# A helical minibinder for UDP-N-acetylglucosamine kinase

The starting design is a 63-residue, three-helix minibinder that lies against UDP-N-acetylglucosamine kinase from the Terrabacteria group, mainly through its second and third helices. All structures and binding outcomes here are computed predictions, and experiments might show something different.

Target sequence, possibly a single domain of the enzyme: MVEENPGLCATTEALFIGGRSGVGKTSVGNEIHAQLSAAGVRHCLIDGDFLDMAYPSTEKHGLAERNLAAMWANYRALGYRRLIYINTASVLDEVTDQLTAAMGDGPHVTGVLLTCTDETALHRLSQRERGSTLHAHLERSATMAHRLNSGSWPRVRRVATDERSITEVATEIIGLADWLPPETRAVG

Starting binder: GLTLDEVQASATLENSSELWDEAFDELERKSKGEPPDPSSLVAALSLEEVLDAIRYLQKQFFN

Computed backbone of the complex, before any changes:
Amino acid sequence: MVEENPGLCATTEALFIGGRSGVGKTSVGNEIHAQLSAAGVRHCLIDGDFLDMAYPSTEKHGLAERNLAAMWANYRALGYRRLIYINTASVLDEVTDQLTAAMGDGPHVTGVLLTCTDETALHRLSQRERGSTLHAHLERSATMAHRLNSGSWPRVRRVATDERSITEVATEIIGLADWLPPETRAVG
Amino acid sequence: GLTLDEVQASATLENSSELWDEAFDELERKSKGEPPDPSSLVAALSLEEVLDAIRYLQKQFFN
């Protein structure tokens, strides 16, 4: 069933959330989902970093994007029009283009790069890792952050997570996407 | 330079940061229309293969 009023059709909206290991992407995505659900705002959440976790690697087959296309088509058929998509590298223009092409319905994209210091990443990673594995992971996280954070990404809003609650960060991101109902956004 | 298959086969925890940095350097050169750095491990990769390498390294070593 296709919407037949193109001048007034519901626009597909995408919120792409990227960032380094230890920055809080998964927790922020889950909290955005919780806040939008509590506010009655229809949406979907897909963790794109897990759409092609396979051995051997499937990168040359574009499997993550093919899975996104299939999953989003199912959600769209049920009337969903807002997608939260977690993907570490989504700040890269070429990756953003691949994701919007996979969605296929011309989404309006809000891109978010979550940032944090090495100290914050260390704290968060240390809650699940110890010893030499932890320090190696932090070095890789810092390497990742250097390249992701230093690029000029014109579609990206940078949101720091240091010394902020997950709730506070999620609320800011929902505001950047403008996904709250008007009565919920009003002060007082 | 390495092929994409060779990047995937030879990547380890120990060299992943070097490959990551070289892939991003090459991505930048290609976006500017510059020739590959002949000393780079990823000099032989196309733009699409450089993106595949970045995504592979992220998923295997940096998550």
């Amino acid at each position: 069933m296709v919407e037949e009023n193109p001048g007034l059709c519901a626009t597909t909206e995408a919120l792409f959330i990227g960032g380094r290991s230890g920055v809080g992407k998964t927790s922020v995505g889950n909290e955005i989902h919780a806040q939008l659900s509590a506010a009655g705002v229809r949406h979907c959440l897909i963790d794109g970093d897990f759409l092609d976790m396979a051995y051997p690697s499937t990168e040359k087959h574009g499997l993550a994007e093919r899975n996104l296309a299939a999953m989003w088509a199912n959600y769209r058929a049920l009337g969903y029009r807002r997608l939260i998509y977690i993907n570490t590298a989504s700040v890269l223009d070429e990756v953003t283009d691949q994701l919007t092409a996979a969605m296929g319905d011309g989404p309006h994209v809000t891109g978010v790069l979550l940032t944090c210091t090495d100290e914050t990443a260390l704290h968060r990673l240390s809650q699940r890792e110890r010893g030499s594995t932890l320090h190696a992971h932090l070095e890789r996280s810092a390497t990742m952050a250097h390249r992701l954070n230093s690029g000029s990404w014109p579609r990206v809003r940078r949101v720091a997570t240091d010394e902020r609650s997950i709730t506070e960060v999620a609320t800011e991101i929902i505001g950047l996407a403008d996904w709250l109902p008007p009565e919920t956004r009003a002060v007082g | 330079g390495l092929t994409l298959d060779e990047v995937q086969a030879s990547a380890t925890l120990e060299n992943s940061s070097e490959l990551w940095d070289e892939a991003f350097d090459e991505l930048e050169r290609k976006s500017k229309g510059e020739p590959p750095d002949p000393s780079s491990l990823v000099a032989a990769l196309s733009l699409e293969e450089v993106l595949d390498a970045i995504r592979y390294l992220q998923k295997q070593f940096f998550n």

On binder helix 2, W20 and F24 cover a patch formed by target L92, T143, M144 and R147, while binder D21 and D25 form salt bridges with that arginine. On helix 3, R55 pairs with target E59 and E65, and Q58 hydrogen-bonds to target T88. In the binder's tail, F62 rests on target R140 and M144.

## Helices 2 and 3

How does R55→L + Q58→H, on binder helix 3, compare with the start?

It is a poorer predicted binder, so the start remains the parent sequence, the best design so far, on which each round builds. The variant has no reliable placement on the target. Leucine cannot form R55's salt bridges or its hydrogen bond to target Q98, and histidine may fit target T88 less well. Either edit could be responsible.

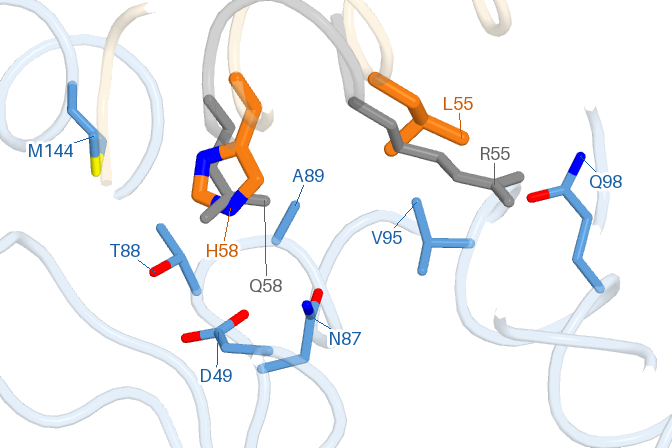
R55→L + Q58→H near target T88, V95 and Q98, with old side chains gray, new ones orange and target residues blue. The close-ups each come from a single predicted structure, whose polar contacts are dashed; only those that persist from model to model count as bonds in the text.

What does W20→L + D21→N do on binder helix 2?

This round gives a better predicted binder, which becomes the parent sequence. The pose shifts: L20 keeps tryptophan's contacts with target T143 and M144 and touches R140 in place of R147. Binder N21 trades a salt bridge with target R147 for a hydrogen bond, and binder F24 now reaches target M144. The smaller leucine may let the helix settle differently, though the edits' effects cannot be separated.

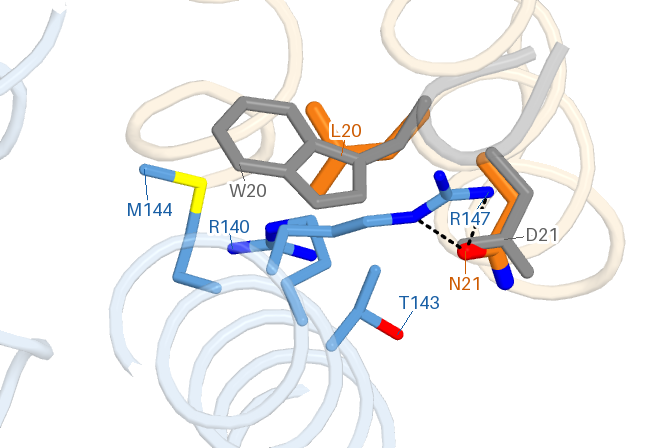
W20→L + D21→N beside target R140, T143, M144 and R147.

## The ends of the chain

What follows from L4→F + N63→A, at opposite ends of the binder?

Predicted binding is about the same, and the parent sequence stays. F4 lies against target K60, which leucine only grazed, while neither N63 nor A63 holds a steady contact. Extra packing at this edge seems to add little.

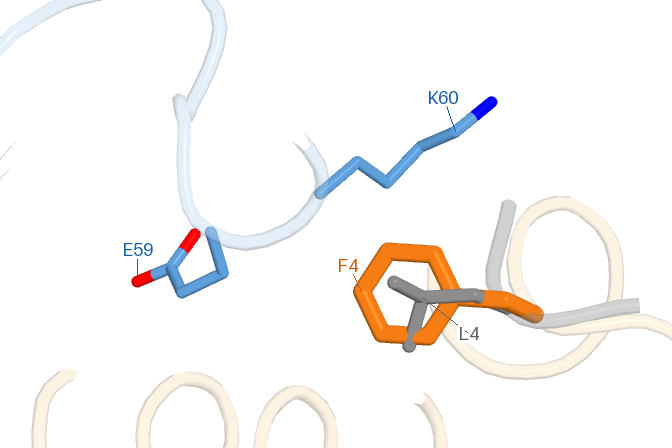
L4→F beside target E59 and K60.

How does the binder fare with L57→I + F62→V, in helix 3 and the tail?

It is neither a better nor a poorer predicted binder, and the edits are dropped. I57 keeps leucine's backbone hydrogen bond to target R140. Binder F62 has no lasting contact in this parent sequence, nor does valine, which may explain why the ring is dispensable here.

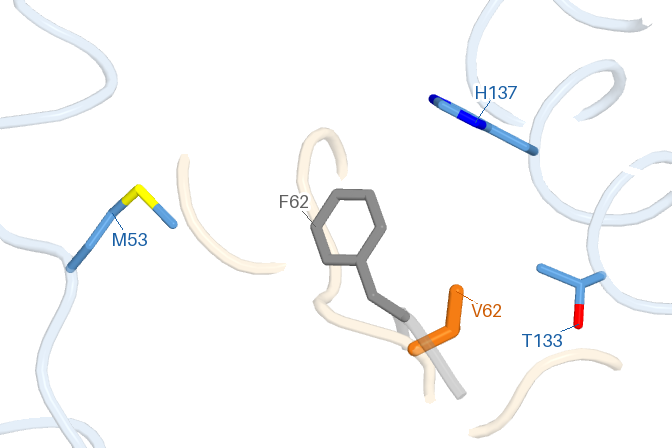
F62→V near target M53, T133 and H137.

## Along helix 2

What happens with L13→A + F24→Q on binder helix 2?

The variant is a far poorer predicted binder and is set aside. No dependable pose emerges. In the parent sequence, L13 touches target A136 and F24 covers target L92, M144 and R147. Shortening one side chain and making the other polar probably removes useful hydrophobic packing.

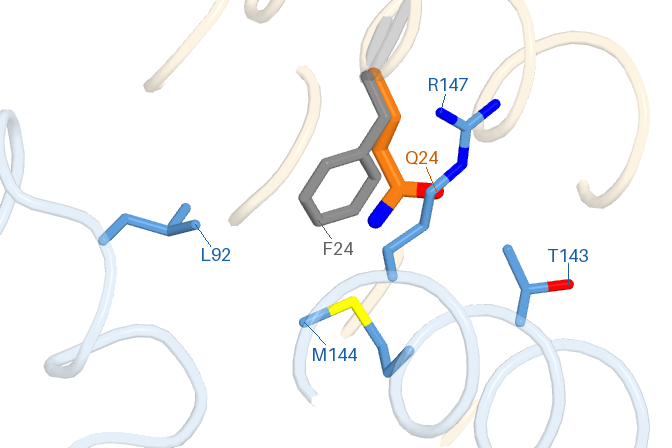
F24→Q laid onto the parent sequence's pose, near target L92, M144 and R147.

And F24→D + L27→Y, on the same helix?

Again the result is a far poorer predicted binder, and the parent sequence stands. Its placement is uncertain. Aspartate could in principle pair with target R147, but it puts a charge where the ring met nonpolar surface. Tyrosine also adds bulk where binder L27 touched target E94, so position 24 is only the likelier cause.

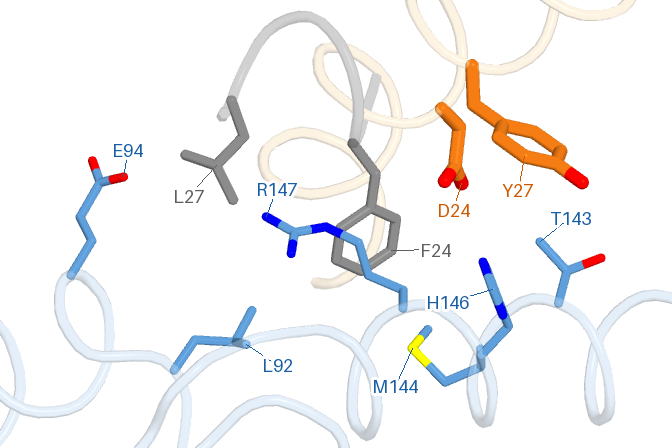
F24→D + L27→Y near target L92, E94, M144 and R147.

What comes of E28→L + E49→M, on binder helices 2 and 3?

A far poorer predicted binder results, and neither edit is kept. Binder E28 had a salt bridge with target R147, and binder E49 lay against target H61. Losing the charge pair is a plausible cause, but there is no trustworthy new pose to check.

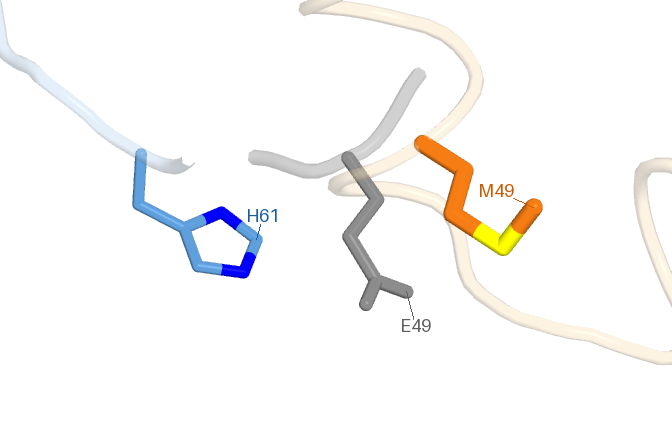
E49→M laid onto the parent sequence's pose, beside target H61.

What is the effect of S16→I + N63→S, in binder helix 2 and the tail?

The variant is a comparable predicted binder, leaving the parent sequence in place. Isoleucine touches target R140 as serine did, and binder position 63 still has no regular partner.

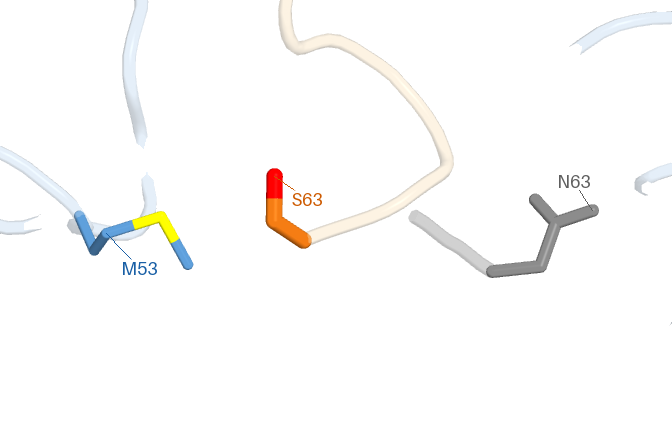
N63→S near target M53, with the old binder laid onto the new pose.

## Around target E94 and R147

Where does L51→V + N63→L, in binder helix 3 and the tail, lead?

It leads to a better predicted binder, and both edits carry forward. V51 keeps leucine's contact with target E94, and the previously loose position 63 gains a backbone hydrogen bond to target S21. As the pose shifts, binder I54 meets target L92 and binder R55 meets target V95. The shorter valine may let helix 3 approach this nonpolar patch, although the tail edit could also contribute.

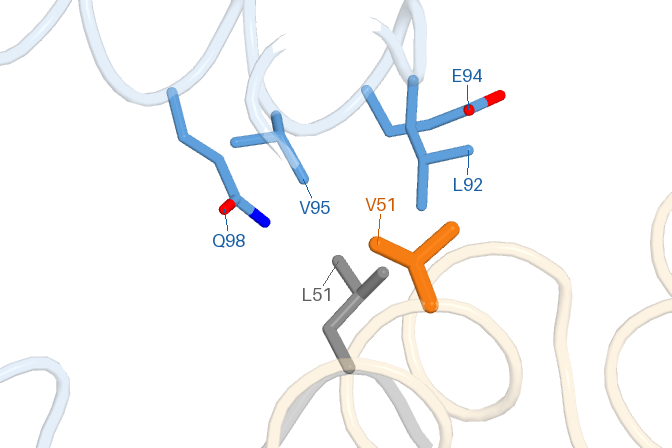
L51→V among target L92, E94, V95 and Q98.

How does N21→D + Y56→K, on binder helices 2 and 3, compare?

This is a poorer predicted binder, so the parent sequence holds. D21 restores the salt bridge to target R147, while K56 replaces tyrosine's packing against target S57 and E59 with a hydrogen bond to the E59 backbone. The binder shifts and its I54 leaves target L92. Lost packing may outweigh the added charge pair.

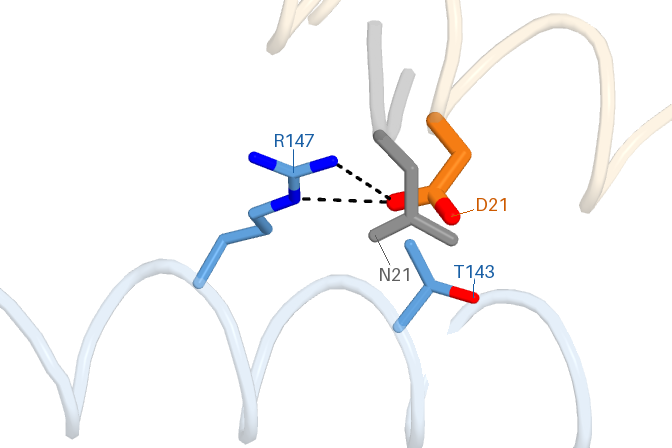
N21→D beside target T143 and R147.

What about S31→K + L63→N, in binder helix 2 and the tail?

The pair makes a better predicted binder and a new parent sequence. Serine had no stable partner, whereas K31 forms salt bridges with target D93 and E94. Binder N63 keeps the backbone bond to target S21 and adds one to H137. A long, positive side chain plausibly suits the acidic patch, but both edits may help.

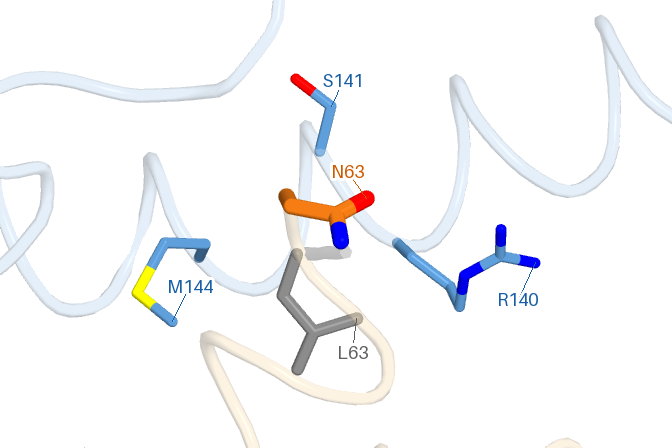
L63→N near target R140, S141 and M144.

## Around target M144 and L92

How does the binder respond to L20→F + A44→G, in helix 2 and a loop?

It becomes a poorer predicted binder, and the edits are discarded. F20 adds target R147 to leucine's contact with M144, but binder F24 loses M144, suggesting that the rings compete. Binder position 44 has no consistent contact either way, though glycine could loosen the loop.

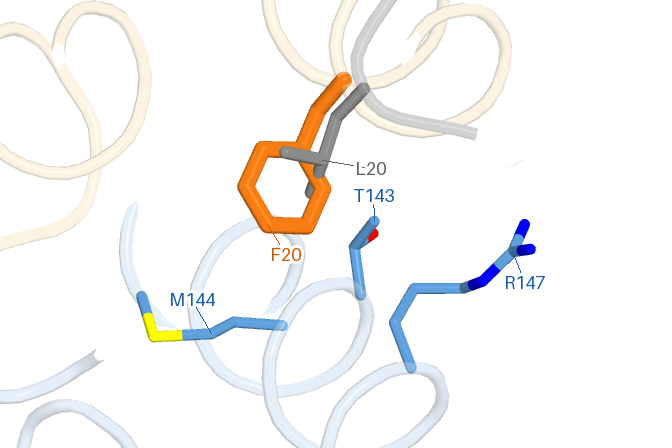
L20→F beside target T143, M144 and R147.

What does V51→R + F62→Q do in binder helix 3 and the tail?

This round yields a far poorer predicted binder, which is not kept. R51 touches target E94 as valine did, without forming a salt bridge. Binder F62, which in this parent sequence covers target R140, T143 and M144, gives way to a glutamine lying against target D49. The pose moves and binder E28 loses target R147. Added bulk and the missing ring could both matter.

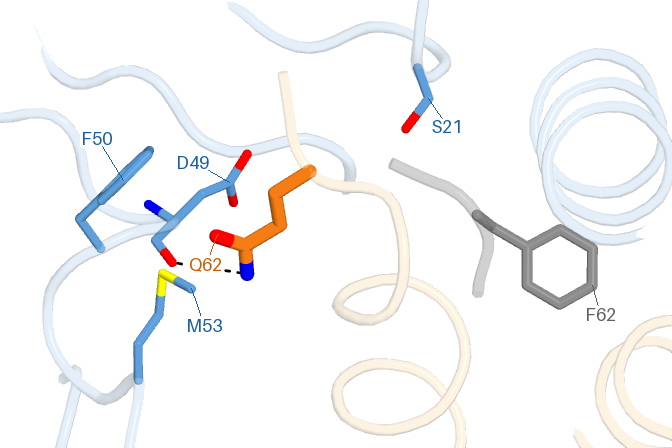
F62→Q near target D49, F50 and M53, with the old binder laid onto the new pose.

How does L20→F + F24→M fare on binder helix 2?

The variant is a poorer predicted binder, and the parent sequence is unchanged. F20 again reaches target R147 as well as M144. Binder M24 retains target L92 and R147 but loses M144 and W153, so a flexible chain appears to cover this patch less fully than a ring.

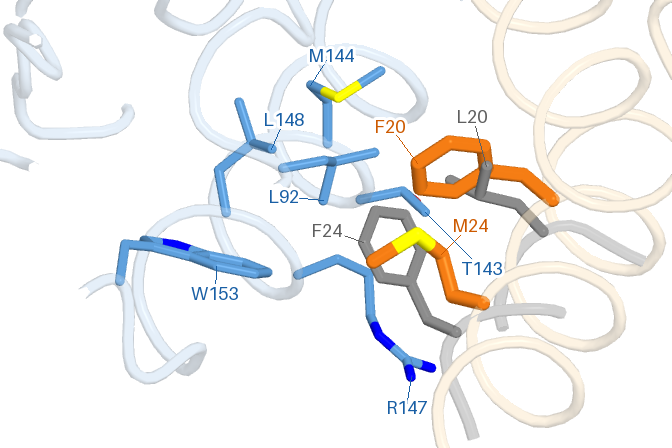
L20→F + F24→M among target L92, M144, R147 and W153.

What if the binder edits are N21→D + F24→M instead?

They produce a far poorer predicted binder and are dropped. D21 turns asparagine's hydrogen bond with target R147 into a salt bridge, but the pose shifts and M24 keeps only R147 of the ring's partners. Helix 3 also loses packing against target L92 and V95. Alongside M24, aspartate at 21 seems costlier than phenylalanine at 20.

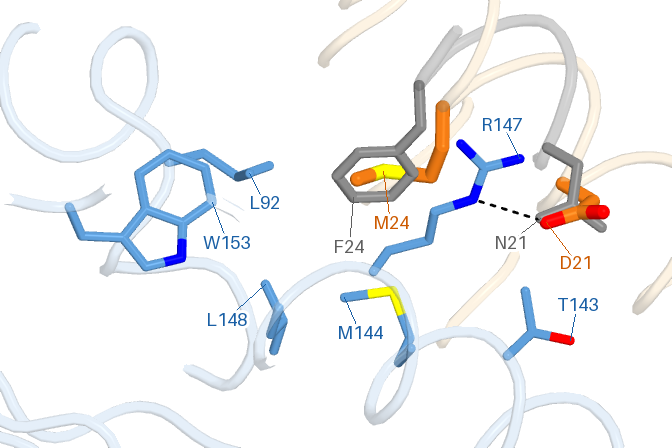
N21→D + F24→M among target L92, T143, R147 and W153.

What results from L27→Y + F62→R, in binder helix 2 and the tail?

The outcome is a poorer predicted binder, so the parent sequence stays. Y27 keeps leucine's contact with target L92, reaches W153 and hydrogen-bonds to E94, but binder F24 loses target L92. Binder R62 gives up the ring's packing and only brushes target R140, whose like charge may repel it.

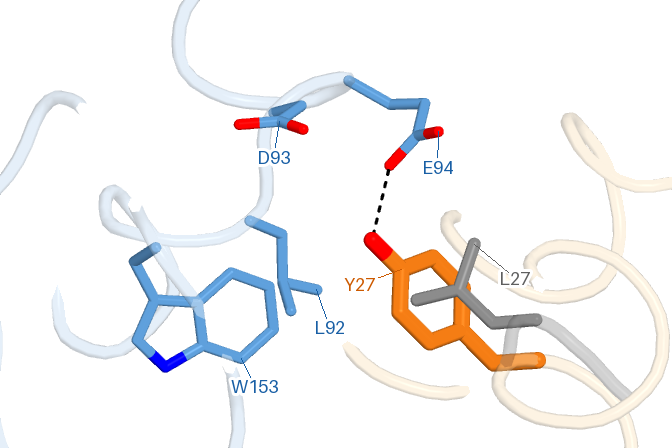
L27→Y beside target L92, E94 and W153.

How does Y56→S + F62→W, in binder helix 3 and the tail, compare?

It is a poorer predicted binder and is not carried forward. S56 rests against target E59, which tyrosine hardly reached. Binder W62 leaves phenylalanine's site for target D49, F50, M53 and H137, while binder L27 and I54 both lose target L92. The larger ring's new contacts may come at the helices' expense.

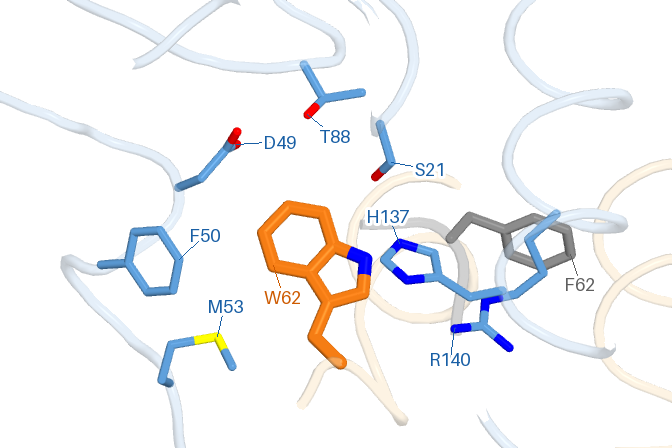
F62→W near target D49, F50, M53 and H137, with the old binder laid onto the new pose.

## The whole interface

The best design carries W20→L + D21→N + S31→K + L51→V and is a far better predicted binder than the start.

Its sequence: GLTLDEVQASATLENSSELLNEAFDELERKKKGEPPDPSSLVAALSLEEVVDAIRYLQKQFFN

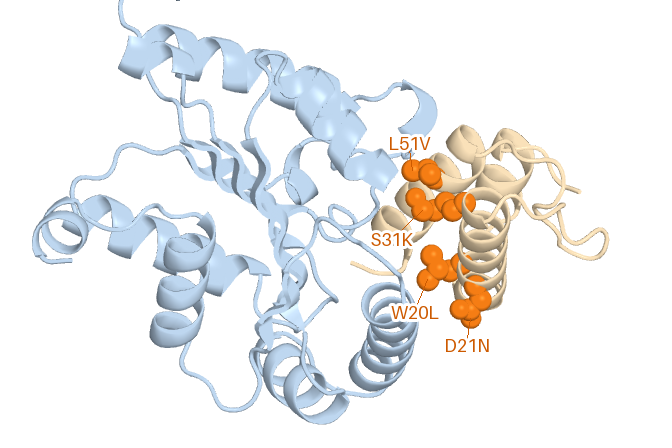
The final complex, with the target pale blue, the binder pale orange and side chains that differ from the start as orange spheres.

Because the edits come in pairs, preferences at single positions are inferences. The predictions favor hydrophobic cover over target L92, M144 and W153, centered on binder F24 and flanked by aliphatic L20, L27 and I54, with a compact V51 nearby. In the final pose, binder F62 suits target R140, T143 and M144.

Around this core, they favor complementary polar groups. Binder D25, E28 and neutral N21 meet target R147, and binder K31 meets target D93 and E94. Binder R55, Q58 and K59 engage target E65, T88 and D52, respectively.

They disfavor replacing the binder's ring at 24, crowding it with an aromatic at 20, exchanging F62 once it is seated, or making the salt-bridging positions 28 and 55 nonpolar. Above all, they favor keeping the packing over target L92 and M144 rather than trading it for new contacts elsewhere.